Mutating a minibinder against a Thermogladius DUF2299 protein

The starting design is a 74-residue minibinder that lays its third strand along a strand of its target, a DUF2299 domain-containing protein from Thermogladius. Its first helix leans against a target helix, while its second lies across the target's sheet. All structures and binding effects here are computed, not measured.

Target: MYGFLSKDSVEERVNEWLIQEGFIVRKLEAPPEARITWGLDVNTPPPFQVNFKVFKTLDKPDRLVVLIGVVVSPEHRKYLTSMRQEEVLRFMSRLTRILLTACVDCQLTIQPSILDPQTLTVALVLFDDEVRAQGKQVFLKTVMRVLNAYSIIVSLFNEAYPILPQQREQKHTQMYA

Starting design: MKFRVIIERPDGNRVIFDVDDEGELIEAFMDAADDGDTDSTIILQSRRDKGFDFDVDLLSFSKYLNKLYFRAPQ

Predicted complex (target, then binder):
């Protein structure tokens, strides 16, 4: 029996904590070139099923990445493509300033470009030493921070570019802004 | 608060700006927009006064983020 040896890893603790809180946890499936050595694909419990990921990479085994991604909806992309470049830059600058100020120590990735944003992802890093020292609470706080980042992105898009309810068919779609 | 702007082009080259305020951040976005006409990934990091030593090599994921998060369109 391997009581408190490698089975008490950060990976095992995080998995157990997510299950205890009612999250829906599955093994993260990723292409080999992503170099993910361990990962969880996680959904929040009903009624708001938001997806995020928790993983480790080959070259940085001492830390977790907690990551959430958002796809810009076709409706919002129509607004962006009809705007002048200066207007897109102003909106994207405002969004990133608000997000990065609210989410300290986070990384925002915008693809394929700042003027043609199609996906936005937010990542936070949580070191194993922090998890061991501070336990479940620091991990769940990190999860709540990426969930809050998702909410900020969605709110800013909807505030700037309101979509009528009948324009959006999201019956089975998650993670759209 | 400190900001780092990383522009990763499709060939893997990176341009990095470290900026101390929002005005410099906006200027970095304008430079990124000029450089990233079609296929550059913009990565932005915010940090308190601890520096940018934490390097999540998410840049290696940039071309796979849709597959990692959502299934690729068919």
């Amino acid at each position: 029996m391997y009581g408190f040896l490698s089975k008490d890893s950060v990976e095992e603790r995080v998995n157990e904590w997510l299950i205890q809180e009612g999250f829906i946890v599955r093994k993260l499936e990723a292409p080999p070139e992503a170099r993910i050595t361990w990962g969880l694909d996680v959904n929040t419990p009903p009624p708001f099923q938001v997806n995020f990921k928790v993983f480790k990479t080959l070259d940085k085994p001492d830390r977790l990445v907690v990551l959430i991604g958002v796809v810009v909806s076709p409706e919002h992309r129509k607004y962006l493509t009809s705007m002048r470049q200066e207007e897109v830059l102003r909106f994207m600058s405002r969004l990133t300033r608000i997000l990065l100020t609210a989410c300290v120590d986070c990384q925002l990735t915008i693809q394929p470009s700042i003027l043609d944003p199609q996906t936005l992802t937010v990542a936070l890093v949580l070191f194993d030493d922090e998890v061991r020292a501070q336990g479940k609470q620091v991990f769940l706080k990190t999860v709540m921070r990426v969930l809050n980042a998702y909410s900020i992105i969605v709110s800013l898009f909807n505030e700037a570019y309101p979509i009528l309810p009948q324009q959006r068919e999201q019956k089975h779609t998650q993670m759209y802004a | 608060m400190k900001f780092r702007v990383i522009i990763e082009r499709p060939d893997g080259n990176r341009v990095i700006f470290d900026v101390d305020d929002e005005g410099e951040l906006i200027e970095a976005f304008m430079d990124a927009a000029d450089d990233g006409d079609t296929d550059s990934t913009i990565i932005l990091q915010s940090r308190r006064d601890k520096g940018f030593d934490f390097d999540v090599d998410l840049l290696s994921f940039s071309k796979y983020l849709n597959k990692l998060y959502f299934r690729a369109p068919q």

Binder Ile42, Leu44 and Ser46 form backbone hydrogen bonds with target Ile110, Leu108 and Cys106. Binder Phe29 rests against target Ser93 and Thr96, and binder Phe61 against target Phe55. Below, residues belong to the binder unless marked as the target's.

1. Problem: How would you describe the impact of Lys63→Leu on binding? Solution: Negative, the prediction says. In the second helix, leucine settles against target Gln111, which lysine only grazes, but Tyr64 loses target Pro31 and Tyr69 loses its packing with target Gly69. Those losses may outweigh the gain. The starting design stays.

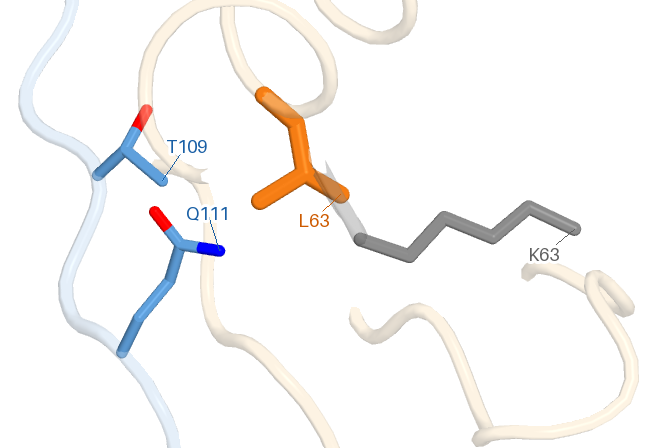
Lys63→Leu near target Thr109 and Gln111, with the old binder overlaid on the new pose, the old side chain gray, the new one orange and target residues blue. Here and below, any dashes link polar atoms that lie close in one sampled model; some don't hold up in repeat predictions, and the text doesn't count them.

2. Problem: Does Phe54→Tyr/Tyr64→Lys weaken the interaction between binder and target? Solution: No, the modelled interaction tightens. Position 64, in the second helix, trades target Pro31 for target Glu33, a plausible partner for a positive lysine. Loop position 54 has no lasting contact either way. Neither mutation is tested alone, and both carry forward.

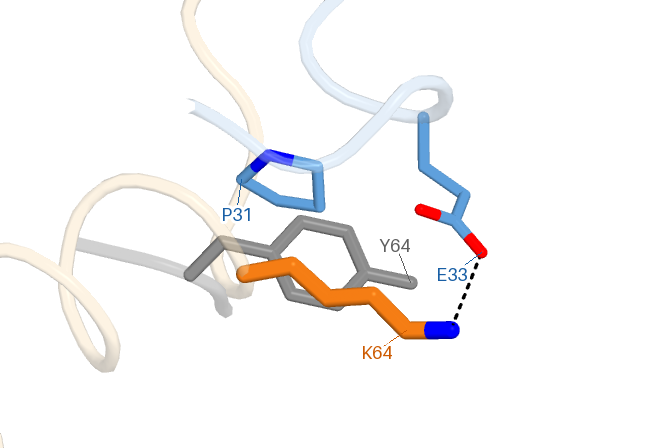
Tyr64→Lys with target Pro31 and Glu33.

3. Problem: Weaker or stronger: the binder with Ile42→Val/Arg47→Leu? Solution: Much weaker than the best design so far, by prediction. Both positions lie on the pairing strand. Valine keeps the backbone bond to target Ile110, but Leu47 gives up arginine's salt bridge to target Asp105, which seems the likelier cost. The pair is dropped.

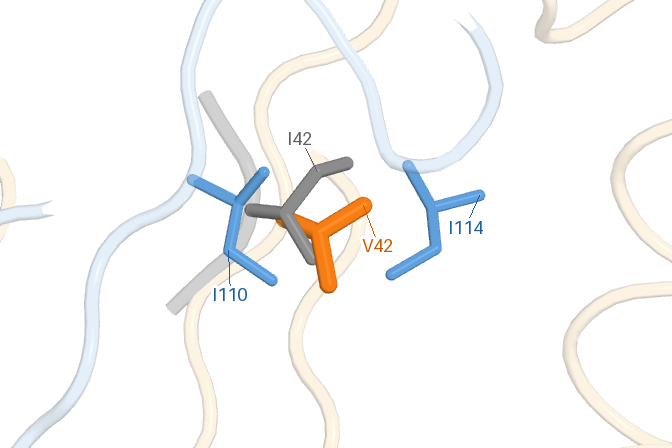
Ile42→Val with target Ile110 and Ile114.

4. Problem: Does the Leu44→Asn/Leu59→Thr variant lose affinity for the target? Solution: Yes, predicted affinity falls sharply. Leu44 nestles among target Thr96, Leu108 and Ile110, a largely nonpolar patch that probably suits an amide poorly. Asparagine instead bonds to the backbone of target Leu100, and the binder shifts. Position 59 loses only a faint touch on target Gln107. Neither mutation stays.

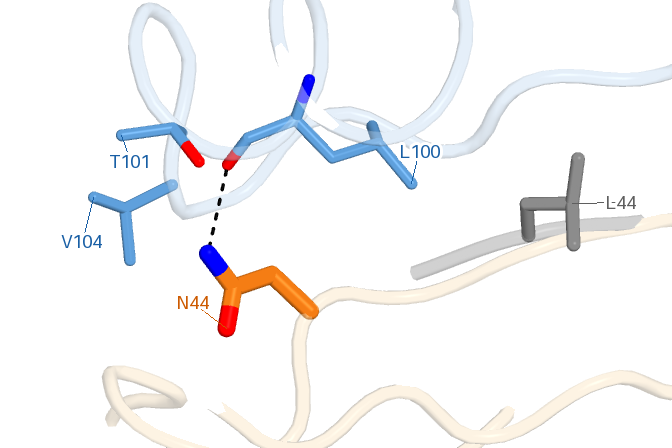
Leu44→Asn near target Leu100, Thr101 and Val104, with the old binder overlaid on the new pose.

5. Problem: What is the impact of Ile26→Leu on binding? Solution: Positive, as computed. This first-helix side chain moves from target Ser93 to target Leu89 and Arg90, and Ala33 also reaches that leucine. Branching farther from the backbone may fit the facing helix better, and leucine generally favors helices. The mutation joins the best design so far.

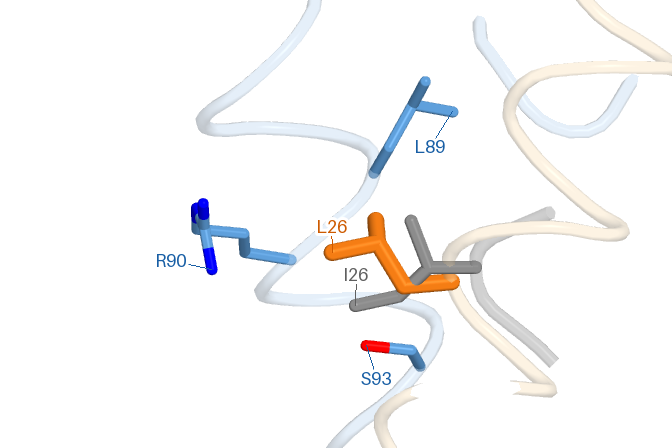
Ile26→Leu with target Leu89, Arg90 and Ser93.

6. Problem: Does Ser40→Ala weaken the interaction? Solution: Yes, it is predicted to weaken it greatly. In the loop entering the pairing strand, position 40 loses its backbone bond to target Pro112, and Thr41 loses its hydrogen bond to target Gln111. Alanine has the same backbone groups, so serine's hydroxyl may help by shaping the loop. Serine stays.

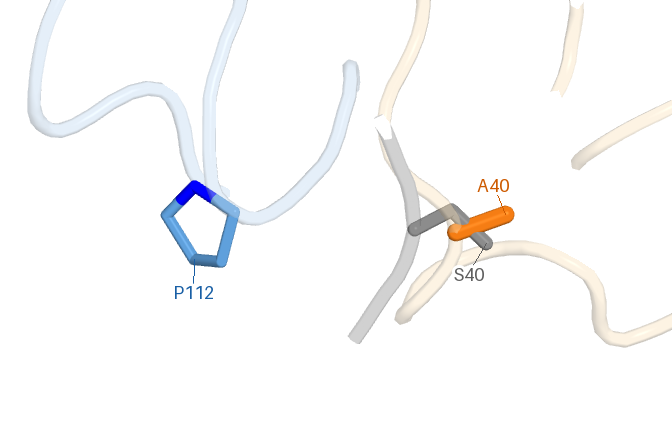
Ser40→Ala beside target Pro112.

7. Problem: Weaker or stronger: the binder with Ile42→Val/Pro73→Phe? Solution: Neither, in the prediction. Valine preserves isoleucine's backbone bond to target Ile110 and its contact with target Ile114. Near the chain's end, Phe73 merely brushes target Asn51 and Gln174. The pair is not kept, but valine's apparent harmlessness points toward Arg47→Leu as the trouble in design 3.

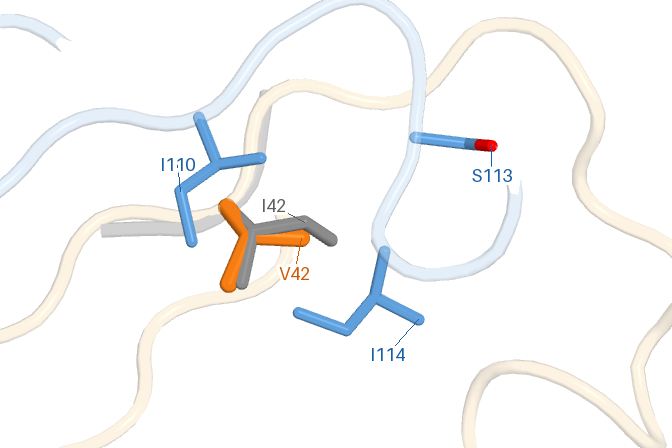
Ile42→Val with target Ile110, Ser113 and Ile114.

8. Problem: Does the Met30→Arg/Ser62→Thr variant lose affinity? Solution: No, computed affinity is about the same. Arg30 still touches target Leu89 and adds a salt bridge to target Glu86, but sits near the positive target Arg90, so attraction and repulsion may cancel. Thr62 meets target Thr109 more fully than serine does. Neither is adopted.

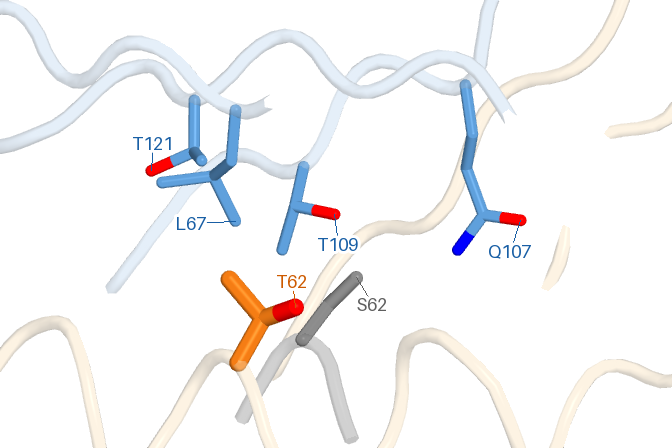
Ser62→Thr with target Leu67, Gln107, Thr109 and Thr121.

9. Problem: How would you describe the impact of Gln45→Ser/Lys50→Tyr? Solution: Negative for predicted binding. Gln45 lies against target Gln107 and hydrogen-bonds to it. Serine, perhaps too short to do the same, bonds to the backbone of target Cys106, and Thr41 lets go of target Gln111. Loop position 50 has no stable partner before or after. Both mutations are set aside.

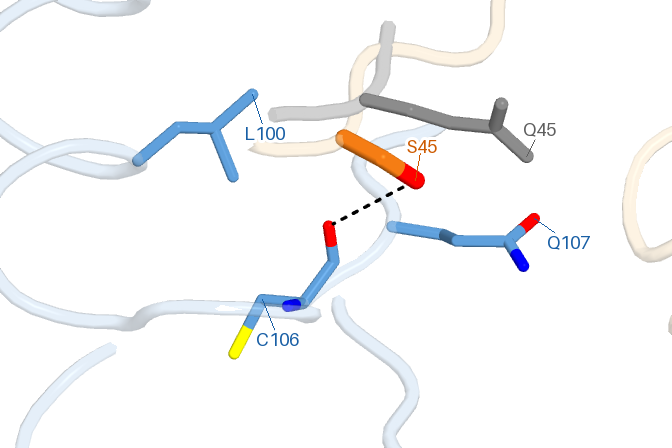
Gln45→Ser with target Leu100, Cys106 and Gln107.

10. Problem: Does Glu22→Asp/Phe70→Tyr weaken the interaction? Solution: Yes, the computed interaction is far weaker. In the first helix, the shorter aspartate keeps the salt bridge to target Arg97 but no longer reaches target Ser93 or Arg94. Tyr70 retains most of phenylalanine's contacts, losing target Val70. These modest changes don't fully explain so large a drop. The pair is discarded.

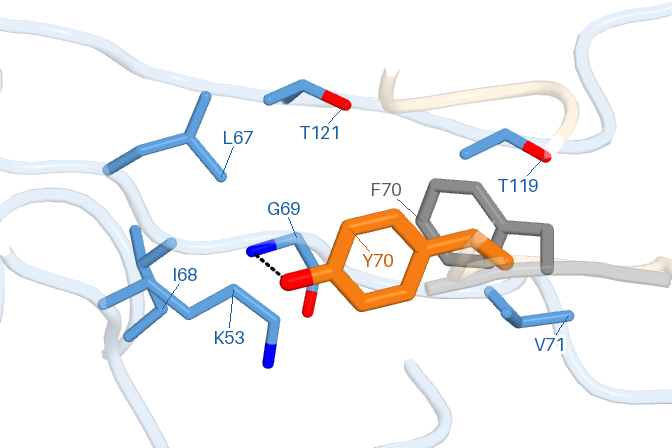
Phe70→Tyr among target residues including Gly69, Val71 and Thr119.

11. Problem: Weaker or stronger: the binder with Gln45→Ala/Ser46→Val? Solution: Weaker, as modelled. Gln45's hydrogen bond to target Gln107 disappears, as does Ser46's to the backbone of target Leu100. The strand slips, with Ala45 now pairing with target Leu108 and Ile43 with target Ile110. The polar originals may help keep the strands aligned, and they remain.

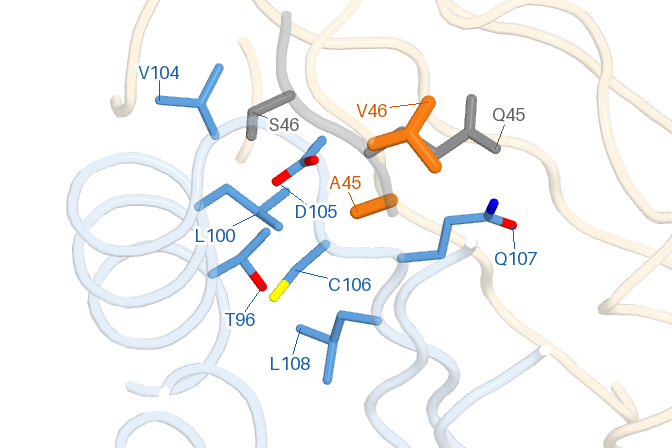
Gln45→Ala/Ser46→Val among target residues including Leu100, Gln107 and Leu108.

12. Problem: Does the Leu44→Ile variant lose affinity? Solution: No, affinity is expected to be preserved. Isoleucine occupies the same patch of target Thr96, Leu108 and Ile110, keeps the backbone bond and also reaches target Leu100. The site seems to accept either nonpolar shape. With no clear gain, leucine stays.

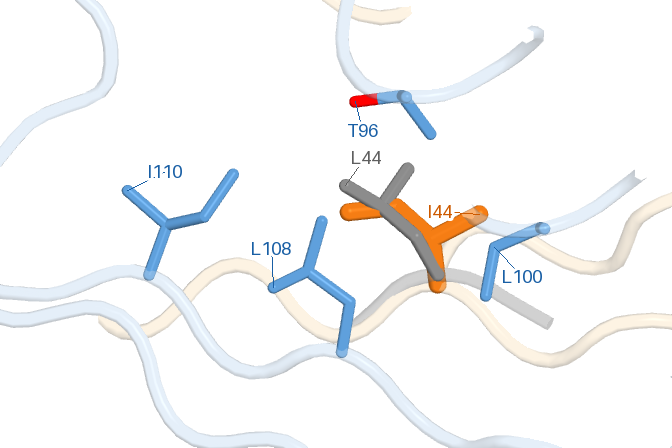
Leu44→Ile with target Thr96, Leu100, Leu108 and Ile110.

13. Problem: What impact does Leu26→Ala/Leu65→Tyr have on binding? Solution: A negative one, by computation. Ala26 gives up target Leu89 and Arg90. In the second helix, Tyr65 leaves target Phe55 and Leu67 for the target loop from Glu29 to Pro31, and the binder repositions. Each helix loses nonpolar packing, so either mutation could be responsible. Both leucines stay.

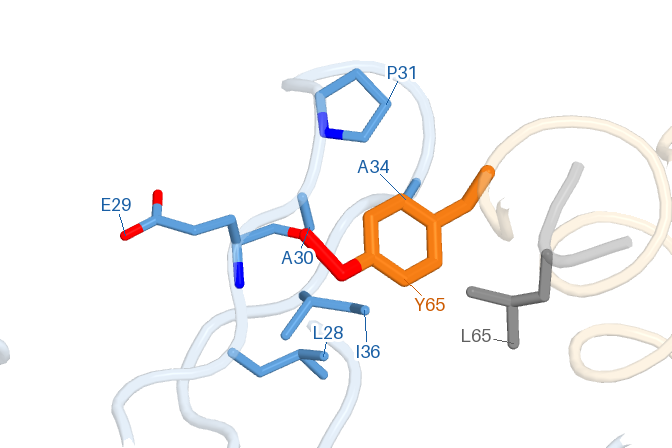
Leu65→Tyr near target Glu29, Ala30 and Pro31, with the old binder overlaid on the new pose.

14. Problem: Does Ile42→Leu/Lys63→Phe weaken the interaction? Solution: Yes, severely, according to the prediction. Leu42 holds on to target Ile110 and Ile114. Position 63, previously just skimming target Gln111, now lodges among target Leu28, Ile36, Lys53, Phe55 and Leu67. The binder moves, and Glu22 loses target Ser93 and Arg94. Burying the ring may disturb the wider fit. Neither mutation is kept.

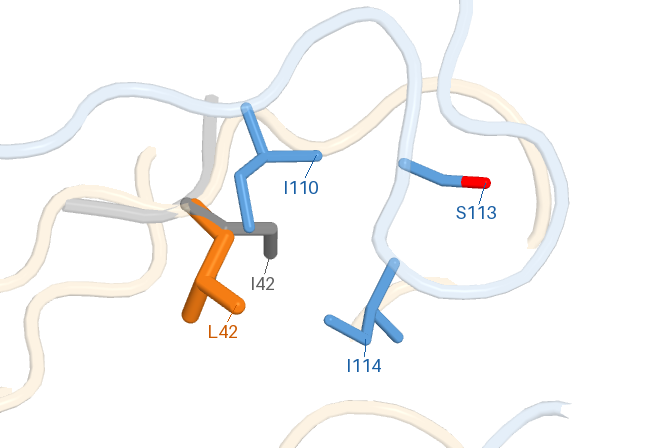
Ile42→Leu with target Ile110, Ser113 and Ile114.

15. Problem: Weaker or stronger: the binder with Phe29→Val/Leu44→Ile? Solution: Far weaker, as computed. Phe29 spans target Met92, Ser93, Thr96 and Ile114, whereas valine hardly reaches the surface. Ile44 keeps its backbone bond to target Leu108. Since Leu44→Ile alone changes little, losing the large ring is the probable cause. The pair is dropped.

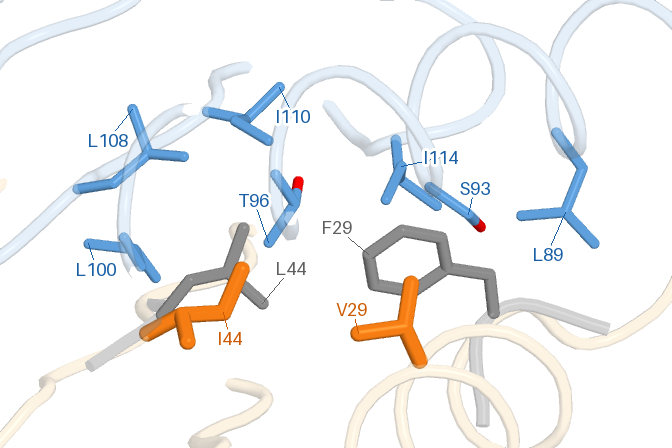
Phe29→Val/Leu44→Ile among target residues including Ser93, Thr96, Leu108 and Ile114.

16. Problem: Does the Asp39→Ser/Leu65→Asn variant lose affinity? Solution: Yes, a large loss is predicted. Loop position 39 makes only glancing contact near target Pro112 in either form. Asn65 abandons target Phe55 and Leu67, and the binder sits differently. A polar amide probably cannot replace leucine on that greasy patch, though it is not tested alone. Neither mutation carries forward.

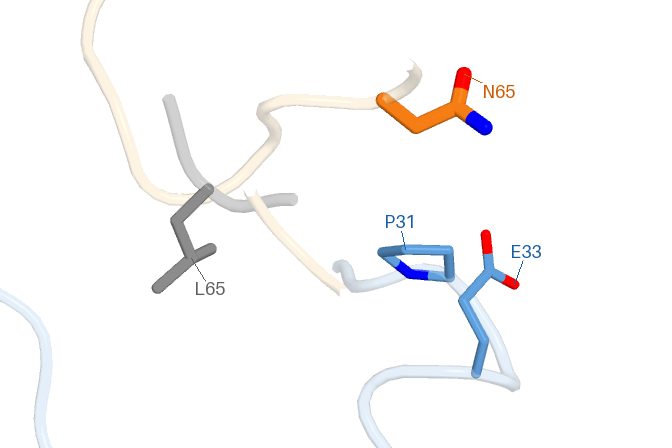
Leu65→Asn near target Pro31 and Glu33, with the old binder overlaid on the new pose.

17. Problem: How would you describe the impact of Ile43→Ser/Asp55→Ala? Solution: Strongly positive for predicted binding. Where Ile43 simply rests against target Gln107, serine hydrogen-bonds to target Gln107, Thr109 and the backbone of target Leu108. In the second helix, Asp55 has no lasting contact, while Ala55's backbone bonds to target Gln107. Satisfying this polar patch plausibly explains the gain, though the credit cannot be divided. Both are kept.

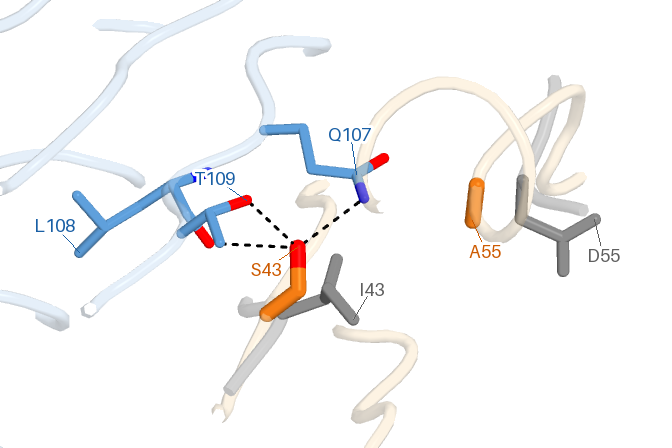
Ile43→Ser/Asp55→Ala with target Gln107, Leu108 and Thr109.

The best design overall is design 17, which carries Ile26→Leu/Ile43→Ser/Phe54→Tyr/Asp55→Ala/Tyr64→Lys. It is predicted to bind far better than the start, and its interface is modelled with confidence.

Final design: MKFRVIIERPDGNRVIFDVDDEGELLEAFMDAADDGDTDSTISLQSRRDKGFDYAVDLLSFSKKLNKLYFRAPQ

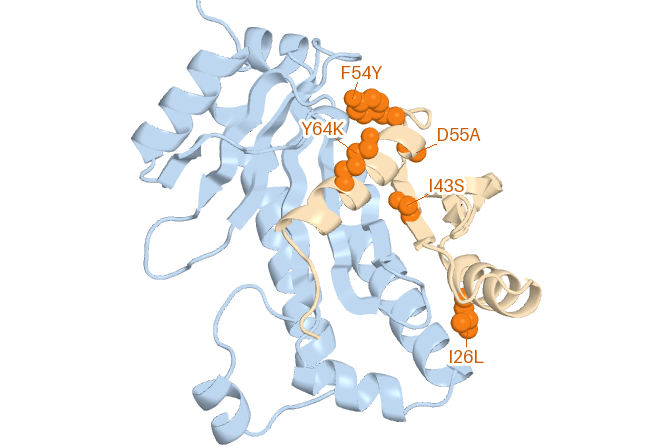
The final complex, with the target pale blue, the binder pale orange and side chains that differ from the start as orange spheres.

What does this target want from a binder? The predictions favor a strand paired along target Asp105 to Pro112, with side chains matched to their surroundings. Nonpolar residues suit positions 42 and 44, where valine and isoleucine respectively appear tolerable. Hydrogen-bonding Ser43 and Gln45 suit the polar surface around target Gln107. Ser46 bonds to the target backbone, Arg47 answers target Asp105's charge, and Ser40 seems to support the entry loop.

Beside that strand, the predictions favor substantial nonpolar side chains: Leu26 and Phe29 against the target helix, and Leu65 over target Phe55 and Leu67. Tyr54, Ala55 and Lys64 are favored too, as is keeping Glu22 and Phe70, though that evidence comes only from paired mutations.

The same predictions argue against shrinking the nonpolar anchors or making them polar, stripping the polar groups from positions 40 and 45 to 47, and putting a greasy residue at 63. New contacts are a poor guide on their own: every design here that shifts the binder's pose gains some, yet is predicted to bind more weakly.